The starting design was a 92-residue minibinder that laid two helices against the N-terminal region of its target, a bacterial tail fiber protein, whose sequence here may represent a single domain.

Target sequence: MELTRIYRGMENGAEAIEENFDSLEKLLNKLSETNILNVGKKVWSGAWYMGENQSINPSLPLDQCLSGWLFLYQPYNTSTSLGDNWDLNYVFVPKTHIVEFGGRAVVHHLETLNGAKYNKYIYISNTQILGHKNNNTASKTFVLTRVYAI

Starting design: SKLRLYFAGDDELSDGERAEGDAKILRRMLRIIEKALNIPDPAEIFELLAGMFDEPQVRSYLKQYIAVAKSNLSDAEKKQRIRAIRAQMAQL

The predicted pose of the binder on its target:
């Protein structure tokens, strides 16, 4: 792609800029044909252990992702009310889940560096991520902090 | 017409009667940057956008805007920082 150089005092500068922007938007639109524009977008953030009353509606539905949702779980720091920057657990939920299983739950297996194991039981629908009562106690060590569209 | 960059977003459009063409172009530029943030490898778009302007001060402000937009700051913090950059550009 070749754009016109823009400089002060150029003849028809506003028109040249607009033509350059038309070209850039055309390229962007082409790159987004398969929801590629949304890849890597953070569609939710927080610090929730995903108990039975915790429901998330990500800003992008699962079927509008290129591949699915990527969850980030972090150990919860009660002093900061935020996730700690260690023992990061990334878990992928493919968009095919909604076609094959509807809103059924998944089990997310989480682990610390020292080998301690935790589970989250999470209901996944096209527009909602819903916690479970089993997450109220045994899994409170980890919180969901990010959901990315990928 | 001469190029002038005035930071006036859609929700913060200033008195656009003075340079409506420039205001539209500025608004499109910001929209292109925000759309590019949602693709996996936006480097080509950012290089093309920053490289099309010869004015060094414009390129510097665009690079600052892009750096904030790429950061791990919260959406609210990004909006605050971007507003500050737009205010600086409006003094060009």
């Amino acid at each position: 792609m070749e754009l016109t150089r823009i400089y002060r005092g150029m003849e028809n500068g506003a028109e040249a800029i607009e033509e350059n922007f038309d070209s850039l938007e055309k390229l962007l639109n082409k790159l987004s044909e398969t929801n590629i524009l949304n890849v890597g977008k953070k569609v939710w953030s927080g610090a929730w252990y995903m108990g039975e009353n915790q429901s998330i509606n990500p800003s992008l539905p699962l079927d509008q992702c290129l591949s699915g949702w990527l969850f980030l779980y972090q150990p919860y720091n009660t002093s900061t009310s935020l996730g700690d920057n260690w023992d990061l657990n990334y878990v992928f939920v493919p968009k095919t889940h909604i076609v094959e299983f509807g809103g059924r739950a998944v089990v997310h297996h989480l682990e610390t560096l020292n080998g301690a194991k935790y589970n989250k039981y999470i209901y996944i629908s096209n527009t909602q991520i819903l916690g479970h009562k089993n997450n109220n106690t045994a899994s409170k060590t980890f919180v969901l902090t990010r959901v990315y569209a990928i | 017409s001469k190029l002038r960059l005035y930071f006036a977003g859609d929700d913060e459009l200033s008195d656009g009667e003075r340079a409506e063409g420039d205001a539209k172009i500025l608004r499109r530029m910001l929209r292109i940057i925000e759309k590019a943030l949602n693709i996996p490898d936006p480097a080509e778009i950012f290089e093309l956008l920053a490289g099309m302007f010869d004015e060094p001060q414009v390129r510097s402000y665009l690079k600052q805007y892009i750096a904030v937009a790429k950061s791990n700051l919260s959406d609210a913090e990004k909006k605050q920082r971007i507003r500050a950059i737009r205010a600086q550009m409006a003094q060009l």

Every structure and binding effect described here was computed rather than measured.

The binder's first helix (I25, M29, I32), the following loop (I39) and its second helix (I45, L48, L49, M52) covered a hydrophobic stripe formed by target I17, F21, L24, L27, L28 and L31. Alongside it, binder R28 formed salt bridges with target E18, D22 and E25. Binder M52 and D54 made backbone hydrogen bonds with target I6, while binder D54 and E55 paired with target R5 and R8, respectively.

The first candidate, L48M, was predicted to leave binding about the same. In the second helix, methionine preserved leucine's contacts with target L3 and L24 and also reached target M1. Either hydrophobic side chain seemed to serve, and the starting design remained the current lead.

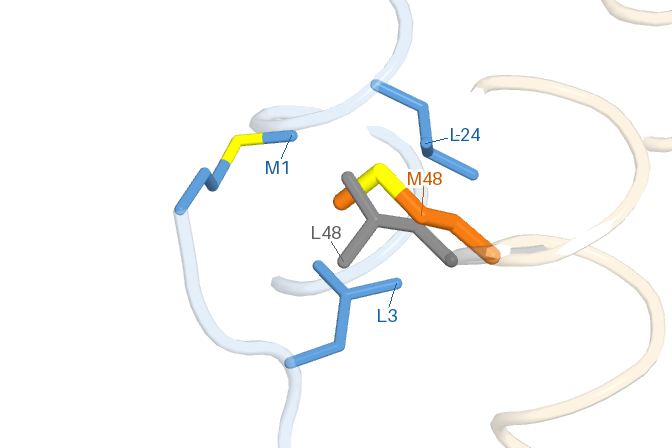
L48M is shown with the old side chain in gray, the new one in orange, and target M1, L3 and L24 in blue. These views use one predicted model apiece and draw its polar contacts as dashes; the description keeps to bonds found in a majority of the models.

I32K/A36V was predicted to diminish binding severely. In the first helix, I32 had nestled among target F21, L24, E25 and L28, while A36 only grazed target L28. The candidate could not be placed reliably on the target. Burying a charged lysine in the hydrophobic stripe was a plausible cause, although the bulkier valine may have contributed.

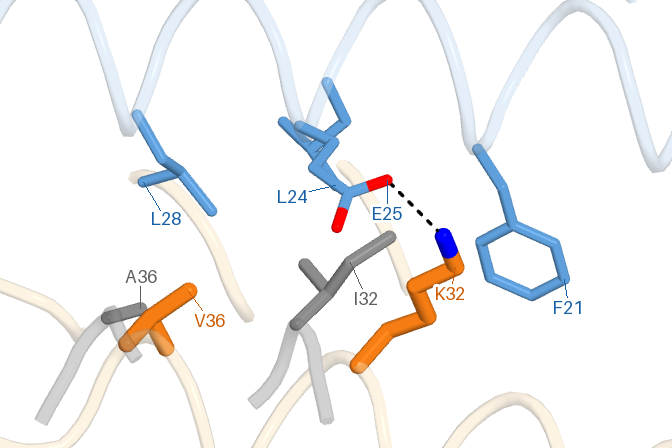
I32K/A36V is shown with target F21, L24, E25 and L28.

I39P/E44D was expected to be a far weaker binder. Loop residue I39 had rested against target L28 and L31, and E44 in the second helix had brushed target L27. No dependable binding arrangement emerged. Proline may have distorted the loop and removed useful packing, but its effect could not be separated from that of the shorter acid.

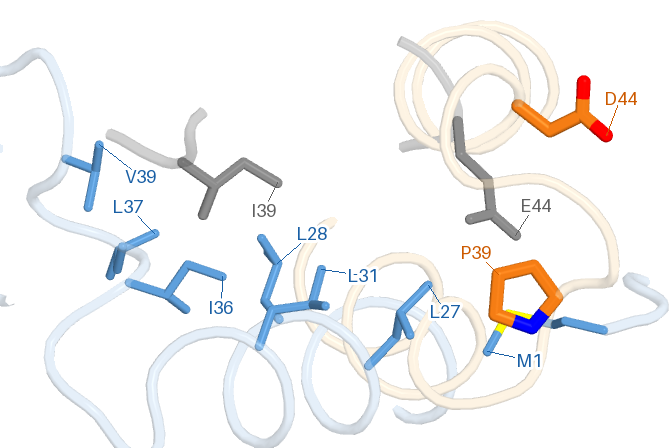
I39P/E44D is overlaid on the earlier design's pose, near target L27, L28 and L31.

M52V was computed to be roughly neutral and was not kept. The methionine had touched target L3, I17, N20 and F21, whereas valine packed only against L3. The backbone hydrogen bond to target I6 survived, suggesting that the main chain mattered more here than side-chain reach.

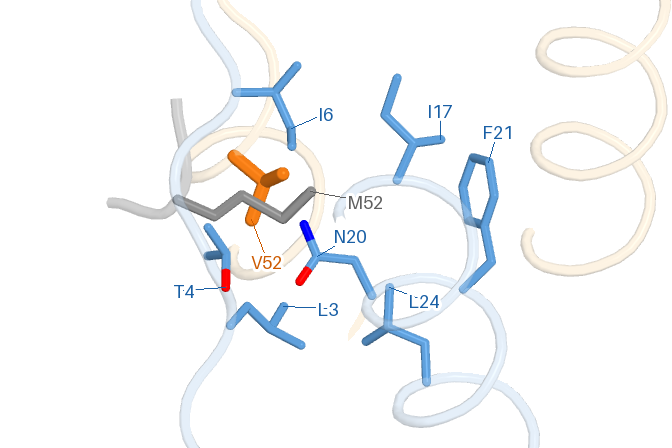
M52V is shown with target L3, I6, I17, N20 and F21.

K35R was predicted to boost binding and became the current lead. This first-helix position stayed against target L28 but exchanged a salt bridge with target E25 for a hydrogen bond to target N29. Elsewhere, binder P40 gained contact with target N35 and Q64, and binder E44 settled against target L27. Arginine's longer reach may have eased the local fit, though no single contact clearly explained the gain.

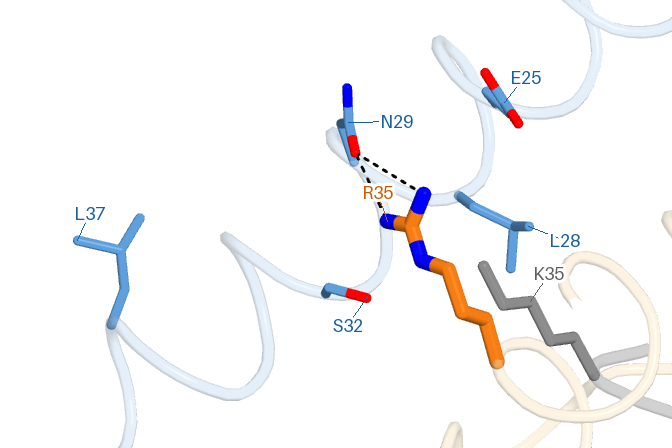
K35R is shown with target E25, L28 and N29.

L3F, near the binder's N-terminus, made little difference to predicted binding. Leucine had no persistent contact with the target, and phenylalanine merely skimmed target G13 and A14, probably burying too little surface to matter.

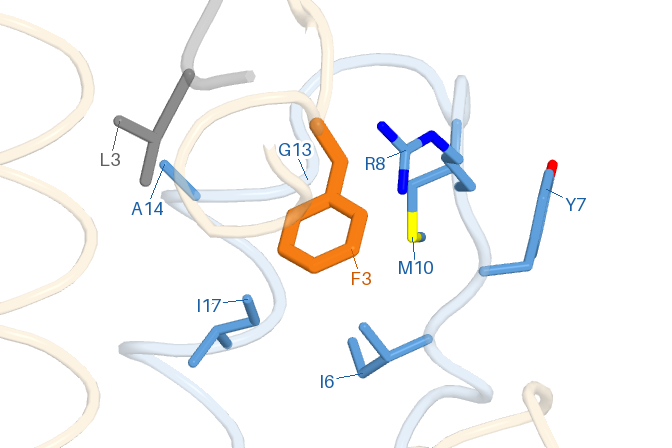
Binder L3F is shown near target G13 and A14, with the old binder overlaid on the new pose.

A50L was expected to bind about as well as the current lead, which stayed in place. Neither side chain at this second-helix position steadily engaged the target. The binder shifted and lost the contacts recently gained by its P40 and E44, suggesting that these were dispensable.

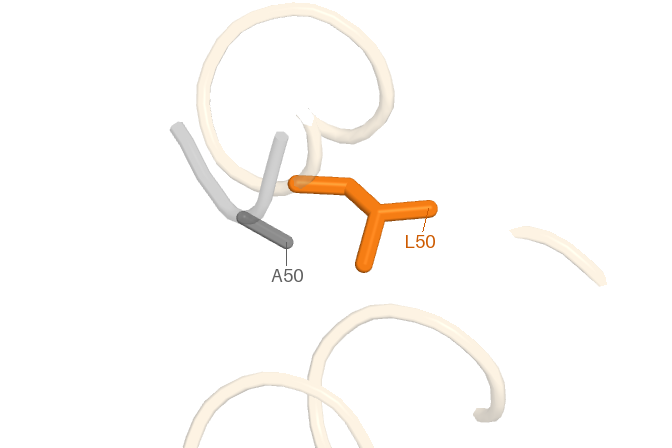
A50L is shown with no target residue close enough to be drawn.

L48V was predicted to weaken binding. Valine kept the contact with target L24 but traded target L3 for M1. The binder shifted, its M52 lost both target L3 and the backbone bond to target I6, and its R4 approached the like-charged target R8. Since methionine had been tolerated, position 48 appeared to need more reach than a short, beta-branched side chain offered.

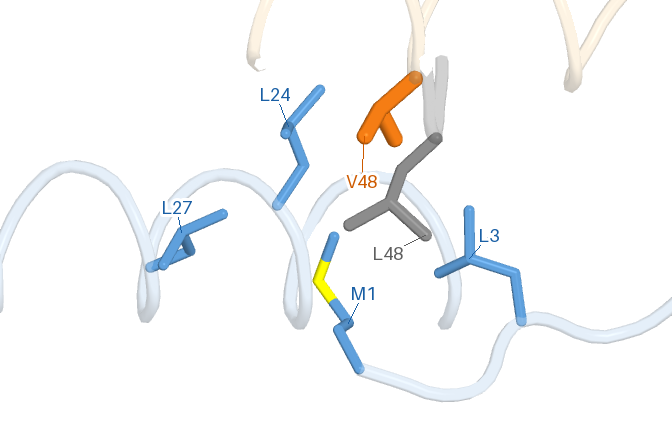
L48V is shown with target M1, L3, L24 and L27.

G21R/E44L was computed to be favorable, and both substitutions joined K35R in the current lead. Where glycine had made no lasting contact, R21 reached from the first helix to target A14. L44 met target L27 as glutamate had, but with a better-matched nonpolar surface. The binder's N-terminal loop also engaged: Y6 and A8 formed backbone hydrogen bonds with target G9 and M10, respectively, and A8 touched target E11. Either substitution, or both, could have been responsible.

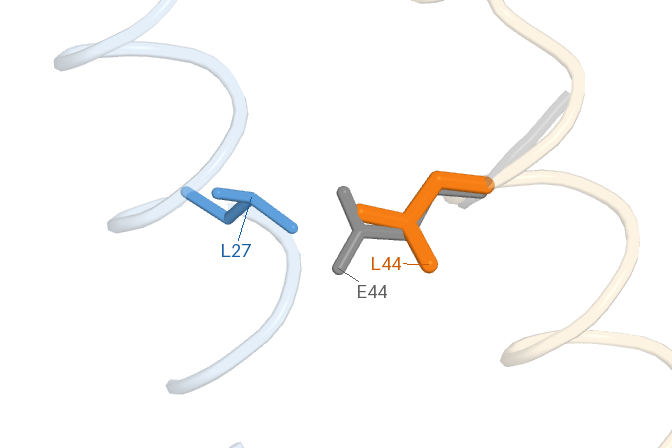
E44L is shown beside target L27.

R28K/M52I left predicted binding essentially unchanged and was not carried forward. Lysine retained target E18 and F21 but gave up arginine's salt bridges to target D22 and E25. Binder R31 picked up E25, perhaps compensating. Isoleucine at 52 kept target L3, N20 and the backbone bond to I6, consistent with the earlier tolerance of valine.

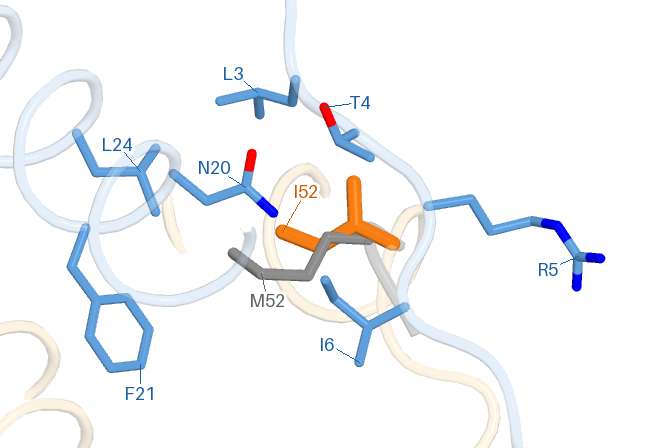
M52I is shown with target L3, I6, N20 and F21.

L49W was computed to be about neutral. Tryptophan lay against the same target residues as leucine, F21 and L24, while binder L48 lost target L3 and binder M52 lost target F21. The large ring seemed to rearrange the second helix's packing without improving it, and leucine was retained.

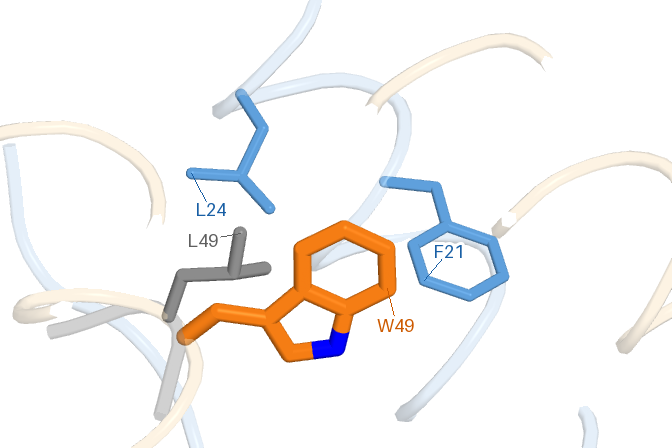
L49W is shown with target F21 and L24, with the old binder overlaid on the new pose.

R21M was expected to be a weaker binder. Methionine did not maintain arginine's contact with target A14. In addition, binder Y6 lost its backbone bond to target G9, and binder F7 withdrew from target I6 and M10. This single substitution suggested that arginine helped seat the N-terminal loop in a way that a long, uncharged side chain did not.

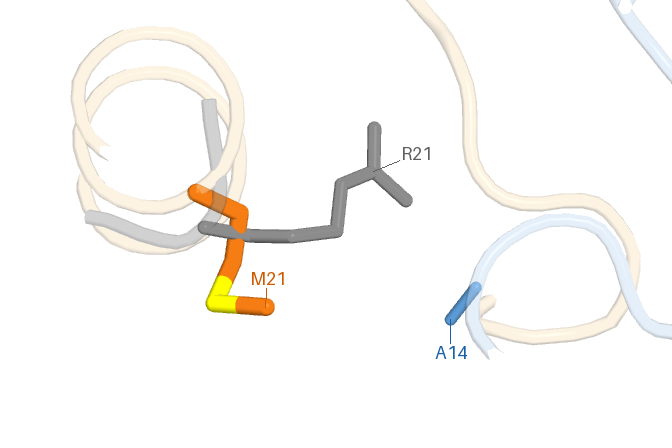
R21M is shown beside target A14.

R35L was predicted neither to strengthen nor to weaken binding appreciably. Leucine lost the hydrogen bond to target N29 and made only glancing contact with target L28, while binder F53 gained target F21. Arginine stayed in the current lead, but its hydrogen bond was apparently not essential in this background.

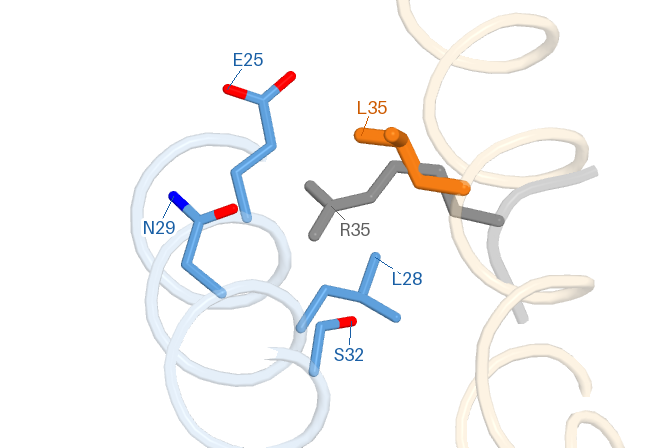
R35L is shown with target E25, L28, N29 and S32.

R28W/D54F was computed to be highly unfavorable, and the model found no trustworthy placement for it. Binder R28 had paired with target E18, D22 and E25, and loop residue D54 with target R5, besides touching Y7 and bonding to the I6 backbone. Bulky aromatics probably disrupted charge pairing at both sites, though their individual costs were unknown.

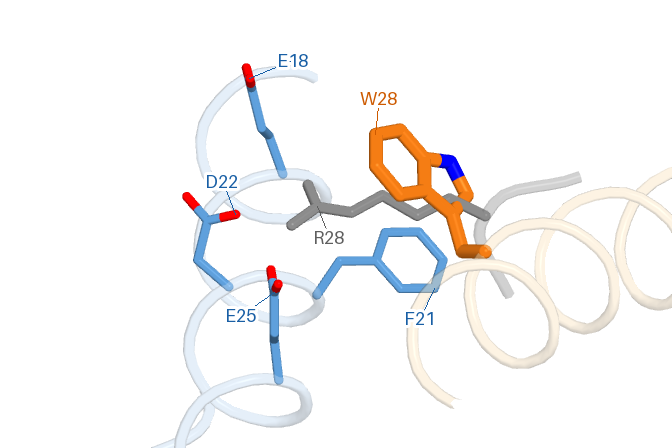
R28W is shown with target E18, F21, D22 and E25.

F7L had little predicted effect on binding and was set aside. In the N-terminal loop, phenylalanine had spanned target I6, M10, G13, A14 and I17, whereas leucine kept only G13 and A14. Binder R21 also lost target A14. New contacts from binder I32 to target L24 and binder F53 to target F21 may have offset these losses.

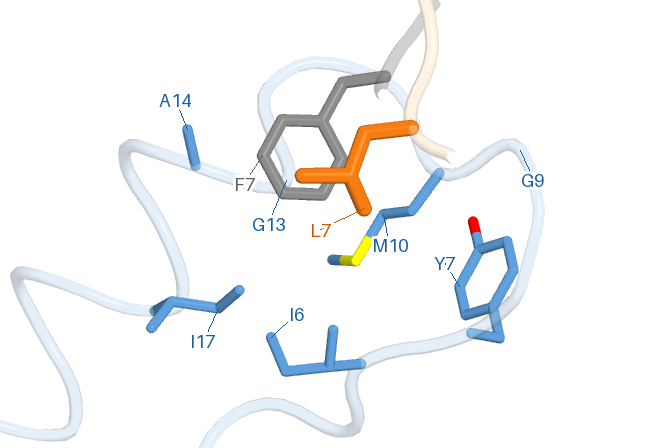
F7L is shown with target I6, M10, G13, A14 and I17.

Y6L/E55D was expected to bind much like the current lead and did not replace it. Leucine stopped packing against target G9 but kept the backbone bond to it and the contact with target R8. Aspartate at 55 preserved glutamate's salt bridge to R8, so the main polar interactions appeared intact.

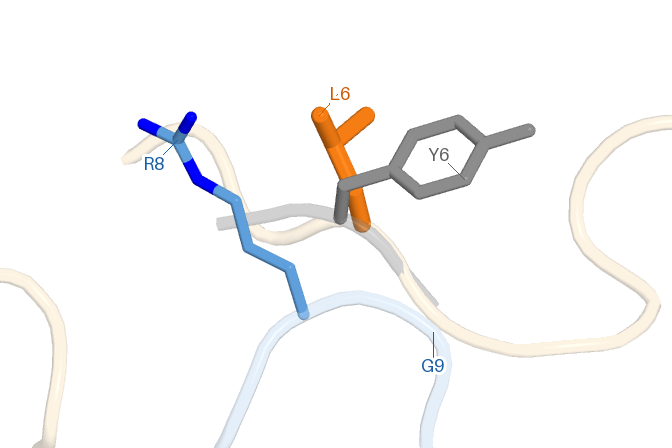
Y6L is shown with target R8 and G9.

Y6N was predicted to strengthen binding and was carried forward. Like leucine, asparagine kept the target R8 contact and the G9 backbone bond while giving up tyrosine's packing against G9. Binder F53 gained target F21, and binder P40 lost target N35. A small polar residue may have suited the loop's shape, but the contacts did not clearly explain the improvement.

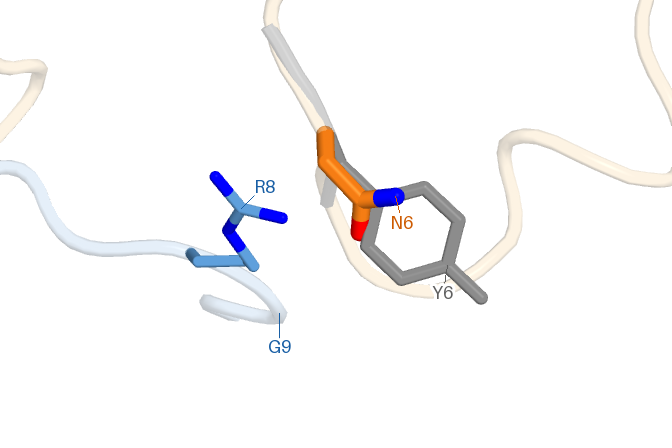
Y6N is shown with target R8 and G9.

The best design overall carried Y6N/G21R/K35R/E44L. It was expected to be a far stronger binder than the starting design, and its interface was modelled with confidence.

Final design: SKLRLNFAGDDELSDGERAERDAKILRRMLRIIERALNIPDPALIFELLAGMFDEPQVRSYLKQYIAVAKSNLSDAEKKQRIRAIRAQMAQL

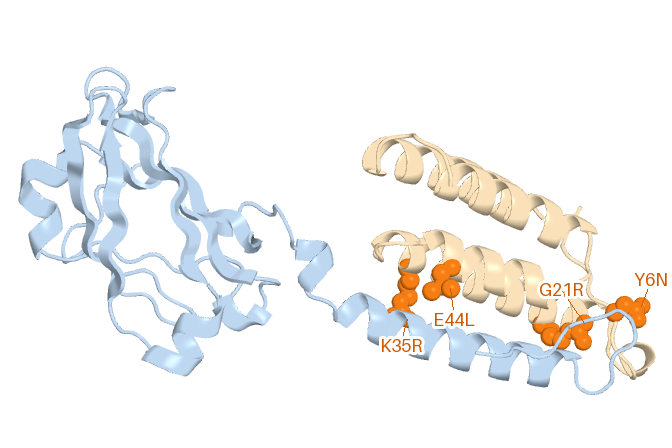
The final complex is shown with the target in pale blue, the binder in pale orange, and side chains that differ from the start as orange spheres.

Taken together, the predictions favored a hydrophobic core with complementary charges at its edges. Binder positions 25, 29, 32, 39, 45, 48, 49, 52 and 53 carried nonpolar side chains over the target stripe from I17 to L31, with leucine or methionine preferred at 48 and more freedom of size at 49 and 52. A positive residue at binder 28 suited the target's acidic patch, as did aspartate at binder 54 opposite target R5. Backbone hydrogen bonds from binder 6, 8, 52 and 54 held the target's N-terminal loop. Asparagine at 6, arginine at 21 (introduced with leucine at 44) and arginine over lysine at 35 were also favored.

The predictions argued against valine at 48 and methionine at 21, both accompanied by lost backbone bonds. They argued most strongly against the paired substitutions that put a charge at 32, proline at 39, or aromatics in place of the charges at 28 and 54.